# Designing a minibinder against a DUF2911 domain-containing protein

The target is a DUF2911 domain-containing protein from Flavobacteriaceae.

Target sequence: MKVVLSLFLMVSLLSFDVKAQDFSDLDKSPMDVTIIRNDDHSPMARVIYSRPKMNGREIFGKLVPYGEVWRTGANEATEIQIYSDMTIGGQTIPAGTYSLYTIPEKTEWTIILNKAQNQWGAYNYDADKDLLRIKAPARKAAAPIEDLSIAFQPIDGGANLLMGWENTYVELPLKNTK

Starting binder sequence: DDPAEDMALFPRLARKDIDAQFLFDALLAKSKGSSPEAFLRLSAAFLRKRFPGISPEDAAQAQRFMLRQHLKKR

Predicted starting complex, target first:
């Protein structure tokens, strides 16, 4: 009795490290979603992206080099989902989810919709999967944009996509096909 | 070693540091043309600085992802 009880107590005292549920903090470049809806409240388009901040750094031409394909954010490449066929840059773009790459330049950006999805960074960027390449003027922001910001503005017949960071923003109209 | 796991670790670490992925991109750019051995020394120093609590095992795993990107850009 005593020996069995002592052995049971020794076995019971052996530490067992049970992993508890571990919920992470927000990413340092938090993931965010912006959405534009039709008048009937159905979704028209949405963007999911990770939002880096300037944090006292120089961005375009430094942290983000000019002339190179960029994930348009941090971590995972930015993705745009279009819920019905839309006209973008004079092309009919089918409903679907696309990676949203950009090539920043001093006076203009190239905006790229790419068929690849679920990409971390732009390291595996494949130009053969580009559906759209469109140049947009690099406009001067009224004030520094600390956090990369992607937003929609309603326009007649669709939405205007805005993307801005540091001292620059670009616009890309998305038009309903009707 | 699991190649899918090797591809996942550095991305998971990077999301917890405001600078890591940008500084990694800068490391890739400035180390273009460097030998794999030289790059492994640079990436080890990078990981110790950005993730000071990283285990040696995790550091080696993260370096495999980082080296793979370096070899693509040589």
């Amino acid at each position: 009795m005593k020996v069995v009880l002592s052995l049971f107590l020794m076995v019971s005292l052996l530490s067992f490290d049970v992993k508890a549920q571990d919920f992470s903090d927000l990413d340092k470049s938090p993931m965010d979603v912006t959405i534009i809806r039709n008048d009937d409240h159905s979704p028209m388009a949405r963007v999911i992206y990770s939002r880096p901040k300037m944090n006292g750094r120089e961005i375009f031409g430094k942290l983000v080099p000019y002339g190179e394909v960029w994930r348009t954010g941090a971590n995972e490449a930015t993705e745009i989902q279009i819920y019905s066929d839309m006209t973008i840059g004079g092309q009919t773009i089918p409903a679907g989810t696309y990676s949203l790459y950009t090539i920043p330049e001093k006076t203009e950006w190239t905006i790229i919709l790419n068929k690849a999805q679920n990409q971390w960074g732009a390291y595996n960027y494949d130009a053969d999967k580009d559906l759209l390449r469109i140049k947009a003027p690099a406009r001067k922001a009224a004030a520094p944009i600390e956090d990369l910001s992607i937003a929609f503005q309603p326009i007649d017949g669709g939405a205007n996509l805005l993307m801005g960071w540091e001292n620059t923003y670009v616009e890309l109209p998305l038009k309903n096909t009707k | 070693d699991d190649p899918a796991e090797d591809m996942a670790l550095f991305p998971r670490l990077a999301r917890k540091d405001i600078d890591a992925q940008f500084l990694f991109d800068a490391l890739l750019a400035k180390s273009k043309g460097s030998s794999p051995e030289a790059f492994l020394r640079l990436s080890a120093a990078f990981l110790r600085k950005r993730f000071p609590g990283i285990s040696p095992e995790d550091a080696a795993q993260a370096q495999r992802f980082m080296l793979r990107q370096h070899l693509k850009k040589r």

All structures and binding outcomes described here are computed predictions, not measurements.

## 1. F22V

The F22V variant's predicted affinity sinks below that of the reference, the best design so far, which for now is the starting binder. Phe22, in the binder's second helix, rests against the target's Pro52, Leu63 and Trp165. Valine reaches only Leu63, and the neighboring binder residue Gln21 loses its contact with the target's Ala74. Valine is hydrophobic too, but it is probably too short to fill the space that the ring occupies. The reference keeps Phe22.

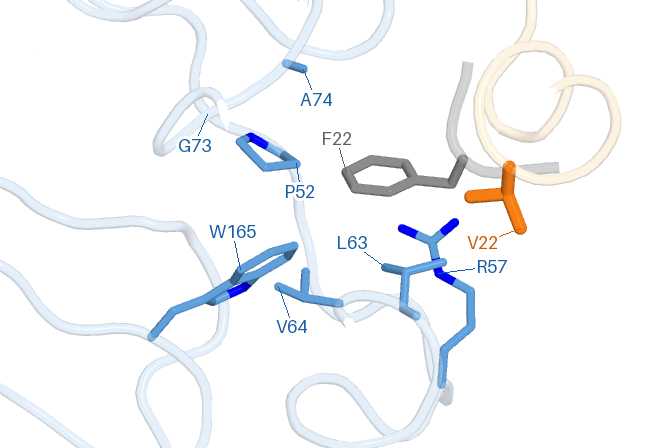
F22V, with the old side chain in gray, the new one in orange and target residues, including Pro52, Leu63 and Trp165, in blue. Only one of the repeated predictions is pictured each time, with dashes for its possible hydrogen bonds; the text follows the consensus of the predictions, so the two can differ.

## 2. F22Y

In silico, F22Y should leave affinity for the target about the same. Tyrosine stays against the target's Leu63, gives up Pro52 and Trp165, and forms a hydrogen bond to the backbone of Gly73. Valine loses the same packing partners and fares worse, so the retained aromatic bulk or the new hydrogen bond may make the difference. With no gain, the mutation is not carried forward.

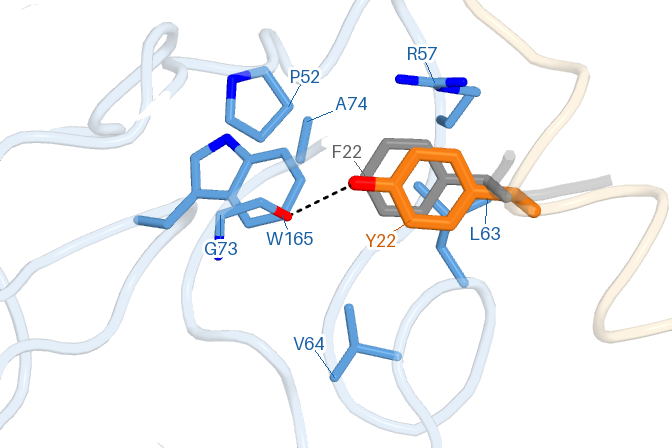
F22Y amid the target's Pro52, Leu63, Gly73 and Trp165.

## 3. F10G and D25N

The variant with F10G and D25N is predicted to be a far weaker binder than the reference. In the reference, Phe10 of the binder's first helix only grazes the target's Trp120, while Asp25 of the second helix forms a salt bridge with Arg71 and both hydrogen-bonds to and leans on Tyr123. The variant cannot be placed reliably on the target, so its contacts are unknown.

Asparagine lacks the charge needed for a salt bridge, and glycine removes a large side chain and tends to destabilize helices. Either mutation could be responsible, and both are dropped.

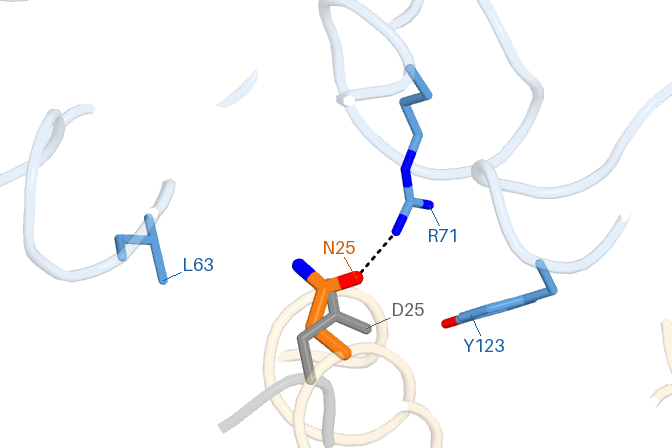
D25N with the target's Leu63, Arg71 and Tyr123.

## 4. D17S

Carrying D17S, the binder is predicted to bind more strongly than the reference. Position 17 lies in the loop between the binder's first two helices, and both aspartate and serine merely brush the target's Lys28. The contacts therefore do not explain the gain, although removing a negative charge may suit the loop or its surroundings. This design becomes the reference.

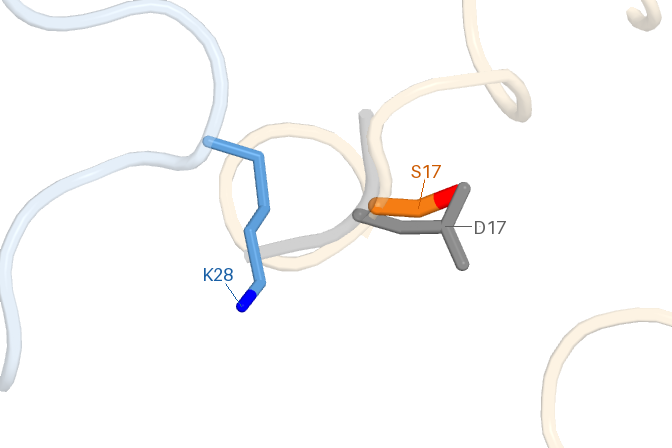
D17S near the target's Lys28.

## 5. K72L

For the K72L variant, the predicted verdict is an equivalent binder. Lys72, in the binder's fourth helix, donates a hydrogen bond to the target's Asn124. Leucine cannot do so and makes only glancing contact with Tyr123 and Asn124. Elsewhere, the binder's Gln21 trades its hydrogen bond to the target's Arg71 for simple packing and moves off Ala74.

The lysine's hydrogen bond seems to be worth little, as is common for flexible side chains that water can satisfy equally well. The reference is unchanged.

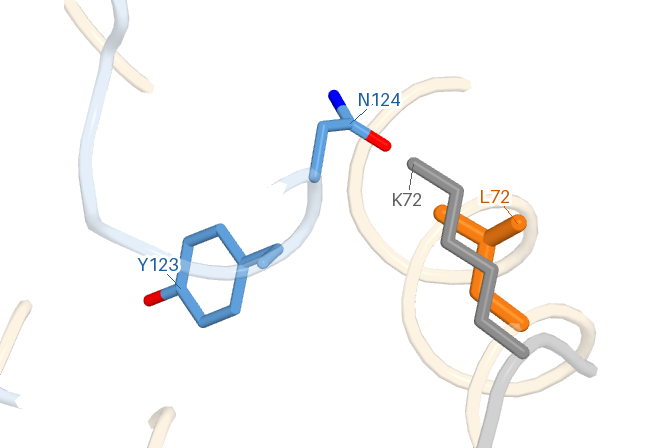
K72L beside the target's Tyr123 and Asn124.

## 6. P11A and I18E

In simulations of the complex, the variant with P11A and I18E is predicted to bind more favorably than the reference. At position 11 in the binder's first helix, alanine sits against the target's Trp120 just as proline does. In the loop, Ile18 lies against the target's Lys53 and Asn55, with a backbone hydrogen bond to Arg57, and Glu18 replaces these contacts with a hydrogen bond to Asn55.

The wider interface shifts as well. The binder's Met7 meets the target's Trp120, Phe22 reaches Val64 and Ala29 meets Pro65, while the binder's Leu28 leaves Tyr123 and Phe65 leaves Trp120. Alanine may allow a more regular helix than proline, and glutamate may suit a polar, positively charged patch better than isoleucine. Neither mutation is tested alone, so neither can take the credit. Both join D17S in the new reference.

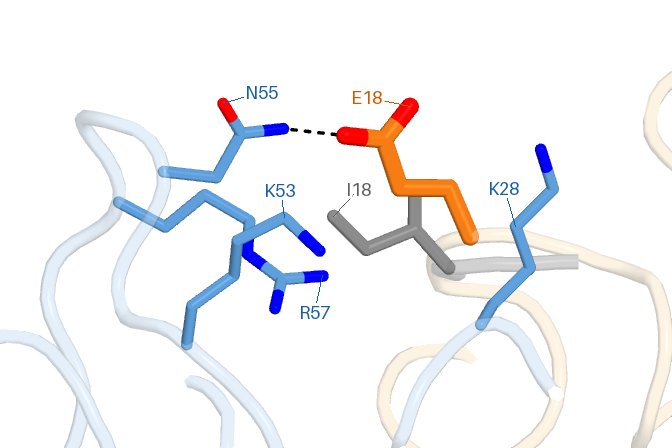
I18E with the target's Lys28, Lys53, Asn55 and Arg57.

## 7. R15N

With R15N, predicted affinity falls below that of the reference. Arg15, in the binder's first helix, forms salt bridges with the target's Asp27 and Glu76 and lies against Asp27 and Asn75. Asparagine keeps the Asn75 contact and a backbone hydrogen bond with the target's Lys28, and it adds a hydrogen bond to Trp120. However, it loses the salt bridges, and the binder's Met7 comes away from Trp120.

A salt bridge gained between the binder's Asp19 and the target's Arg57 evidently does not compensate. This acidic patch appears to prefer a long, positive side chain, and Arg15 stays.

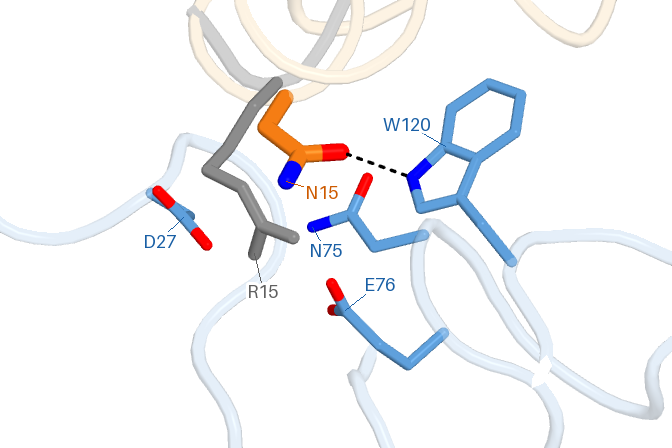
R15N among the target's Asp27, Asn75, Glu76 and Trp120.

## 8. A11L

By computation, A11L should sharply lower affinity for the target. Leucine, like alanine, contacts the target's Trp120, and the only other difference is that the salt bridge from the binder's Asp19 to the target's Arg57 appears again. The contacts do not account for so large a drop. Since the compact proline and alanine both fit here, leucine may crowd the tryptophan and disturb how the first helix sits. Ala11 is retained.

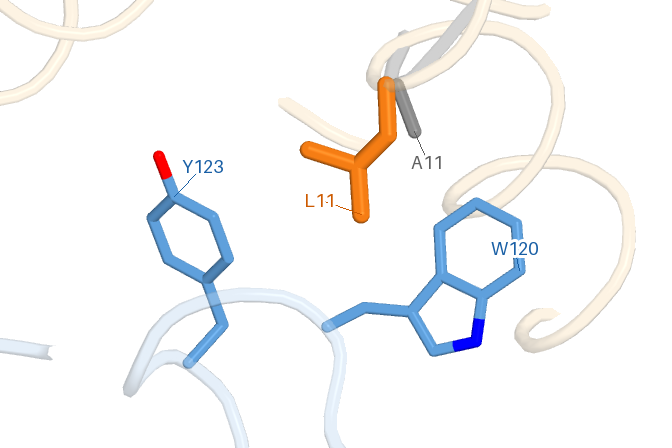
A11L next to the target's Trp120 and Tyr123.

## 9. F22D

The F22D variant is expected to bind far more weakly than the reference. By now the binder's Phe22 nestles among the target's Pro52, Leu63, Val64, Ala74 and Trp165. Aspartate keeps only Leu63 and forms a salt bridge with Arg71. The binder's Gln21 also shifts, losing Ala74 and a hydrogen bond to Asn75 while settling against Arg71 and Trp120.

A small charged group probably leaves this hydrophobic pocket underfilled and pays a price for shedding water, which the salt bridge does not repay. The mutation is discarded.

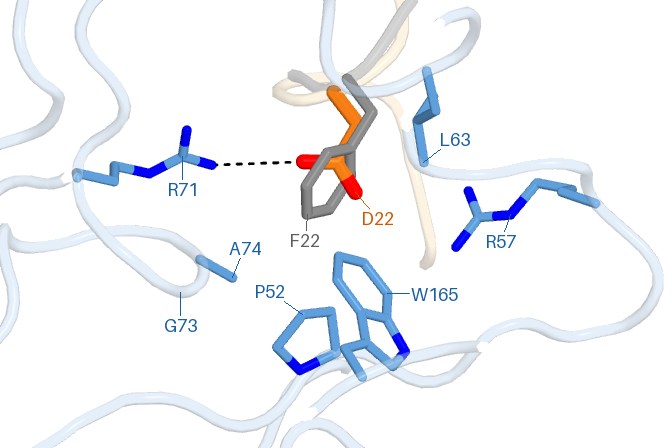
F22D with the target's Pro52, Leu63, Arg71, Ala74 and Trp165.

## 10. F65H

Carrying F65H, the binder is predicted to bind much less tightly than the reference. Phe65, in the binder's fourth helix, lies against the target's Tyr123, and histidine keeps that contact. At the target's Trp120, the binder's Met7 withdraws and Gln21 moves in.

These small changes do not explain the size of the loss. Histidine is smaller and more polar than phenylalanine, so it may cover the tyrosine less well or weaken the packing between the binder's own helices. The reference keeps Phe65.

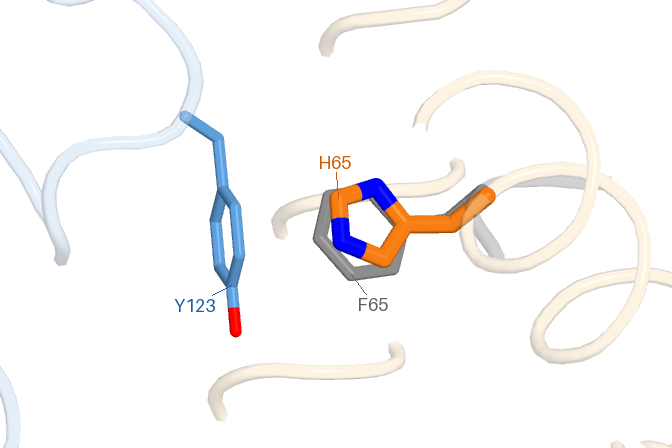
F65H against the target's Tyr123.

## 11. E18D

The modelled verdict on E18D is a binder on a par with the reference. Aspartate preserves the hydrogen bond from this loop position to the target's Asn55, and it adds contact with Lys28 and a backbone hydrogen bond to Arg57. The extra contacts bring no clear benefit, which suggests that the site accepts an acidic side chain of either length. Glu18 remains.

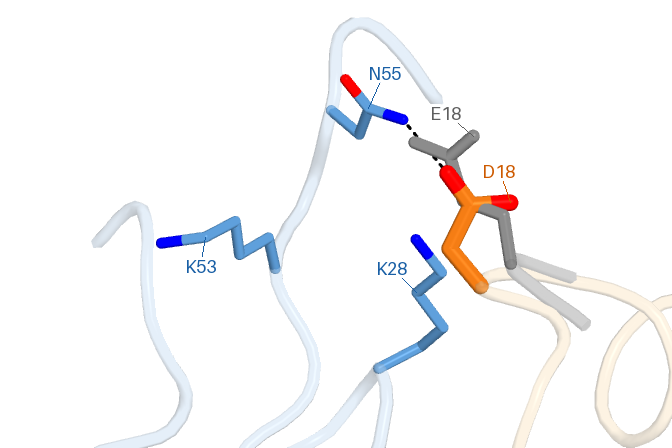
E18D near the target's Lys28, Lys53 and Asn55.

## 12. F10I

In the simulated complex, the F10I variant is predicted to bind less favorably than the reference. The binder's Phe10 now rests on the target's Trp120, and isoleucine does too. Further along the helix, however, Arg15 loses its packing with the target's Asp27 and Asn75 and its salt bridge with Glu76. New links from the binder's Glu18 to the target's Ser29, and from Asp19 to Arg57, do not make up for this.

A branched side chain in place of a flat ring may seat the helix differently, with effects beyond the mutated position. Phe10 is kept.

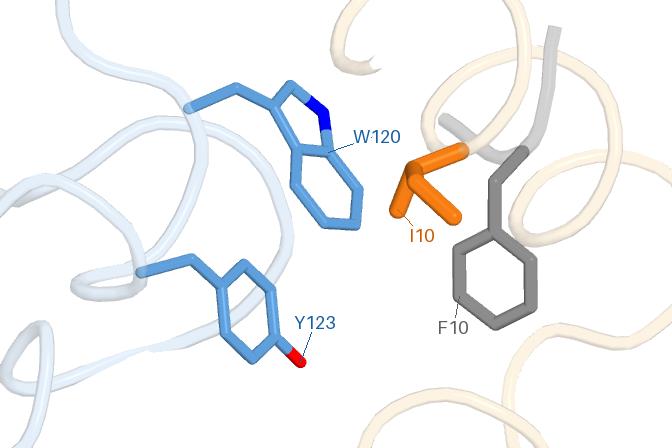
F10I beside the target's Trp120 and Tyr123.

## 13. A29V

The A29V variant's predicted affinity rises above that of the reference. Ala29, in the binder's second helix, contacts the target's Pro65. Valine keeps this contact and extends to Glu68, so its added methyl groups probably cover the target's loop more fully.

The salt bridge between the binder's Asp19 and the target's Arg57 also returns, but it appears in designs predicted to be weaker too and is a poor explanation on its own. A29V joins D17S, P11A and I18E in the reference.

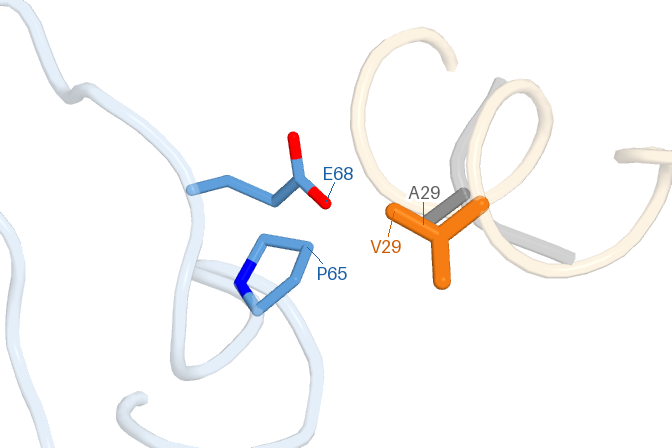
A29V with the target's Pro65 and Glu68.

## 14. K16D and A26D

In silico, K16D together with A26D should lower affinity for the target. Both binder positions are peripheral in the reference. Lys16, in the first helix, skims the target's Ser24 and Lys28, while Ala26, in the second, skims Lys62 and Pro65. Each aspartate stays only in faint contact with the nearby lysine and forms no salt bridge.

Such marginal contacts say little about the loss. Aspartate is a poor helix former, and a negative charge at position 16 could repel the target's Asp27, which pairs with Lys16 in the starting design. The two effects cannot be separated, and neither mutation is kept.

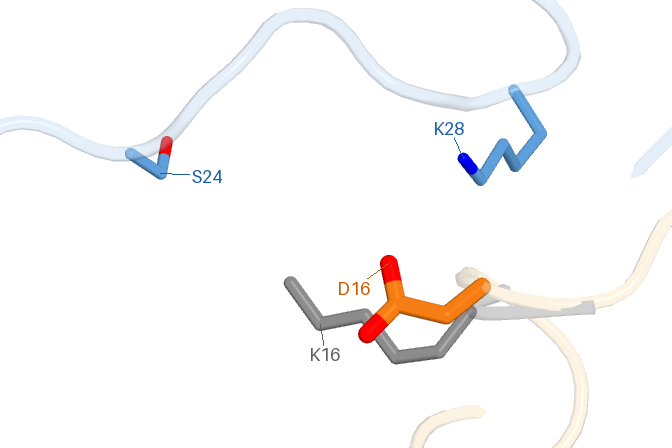
K16D near the target's Ser24 and Lys28.

## 15. S17N

The S17N variant is predicted to bind no differently from the reference. Serine only brushes the target's Lys28, and asparagine has no persistent target contact. The binder's Glu18 exchanges its hydrogen bond with the target's Asn55 for bonds to the backbone of Lys28 and Ser29, coming close to the like-charged Asp27, while Arg15 stops packing against Asp27.

The loop seems able to rearrange at little cost. That two neutral residues perform alike fits the idea that D17S helps by removing a charge, without proving it. Ser17 stays.

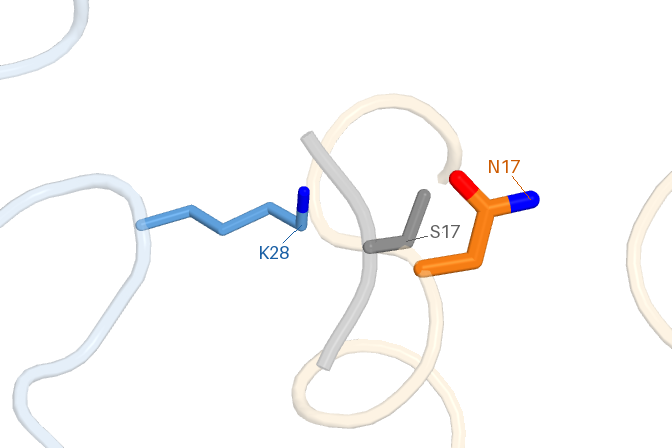
S17N and the target's Lys28.

## 16. F10Y and F22V

Carrying F10Y and F22V, the binder is expected to be far weaker than the reference. Tyr10 preserves the contact with the target's Trp120. Val22 again holds only Leu63, giving up Pro52, Val64, Ala74 and Trp165, while the binder's Gln21 gains contact with the target's Arg71.

F22V alone lowers predicted affinity in design 1, so the underfilled pocket is a likely contributor. The drop is larger here, but the reference has changed too, so the excess cannot be assigned to F10Y. Both mutations are dropped.

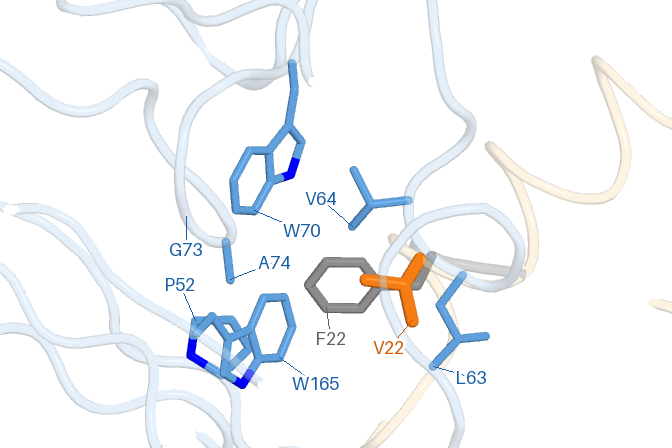
F22V amid the target's Pro52, Leu63, Val64, Ala74 and Trp165.

## The final design

The best design overall is design 13, which carries P11A, D17S, I18E and A29V. It is predicted to bind far better than the starting binder, with a confidently modelled interface.

Final binder sequence: DDPAEDMALFARLARKSEDAQFLFDALLVKSKGSSPEAFLRLSAAFLRKRFPGISPEDAAQAQRFMLRQHLKKR

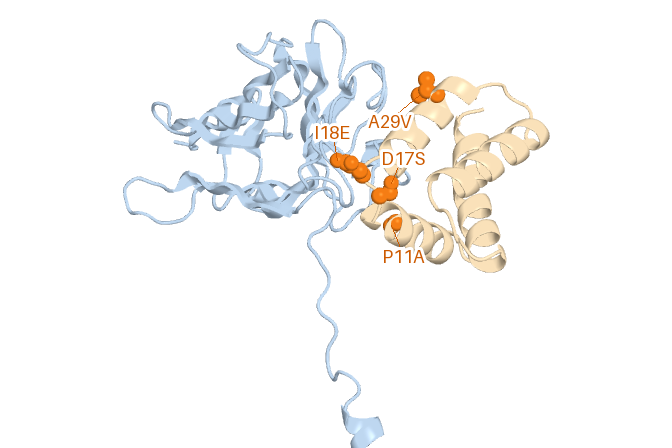
The final complex, with the target in pale blue, the binder in pale orange and the side chains that differ from the start as orange spheres.

## What this target wants from a binder

The predictions favor an aromatic ring at binder position 22, in the pocket formed by the target's Pro52, Leu63, Val64, Ala74 and Trp165. Phenylalanine and tyrosine serve about equally, whereas valine and aspartate fall short. At position 29, valine is favored over alanine against the target's Pro65 and Glu68.

The target's Trp120 and Tyr123 carry much of the remaining packing. Trp120 is covered by the binder's Met7, Phe10, Ala11 and Ala14, and the predictions favor phenylalanine over isoleucine at position 10 and a compact residue at position 11. Tyr123 meets the binder's Phe24, Asp25, Phe65 and Gln69. Leucine at position 11 and histidine at position 65 are best avoided, since each keeps its contact yet carries a large predicted cost.

Among polar positions, the predictions favor Arg15 facing the target's Asp27 and Glu76, a neutral serine or asparagine at position 17, and either acidic residue at position 18. The binder's Gln21 and Asp25 both engage the target's Arg71 and are sensible to keep, although neither is mutated alone. Position 72 tolerates leucine, while adding aspartates at positions 16 and 26 together is disfavored.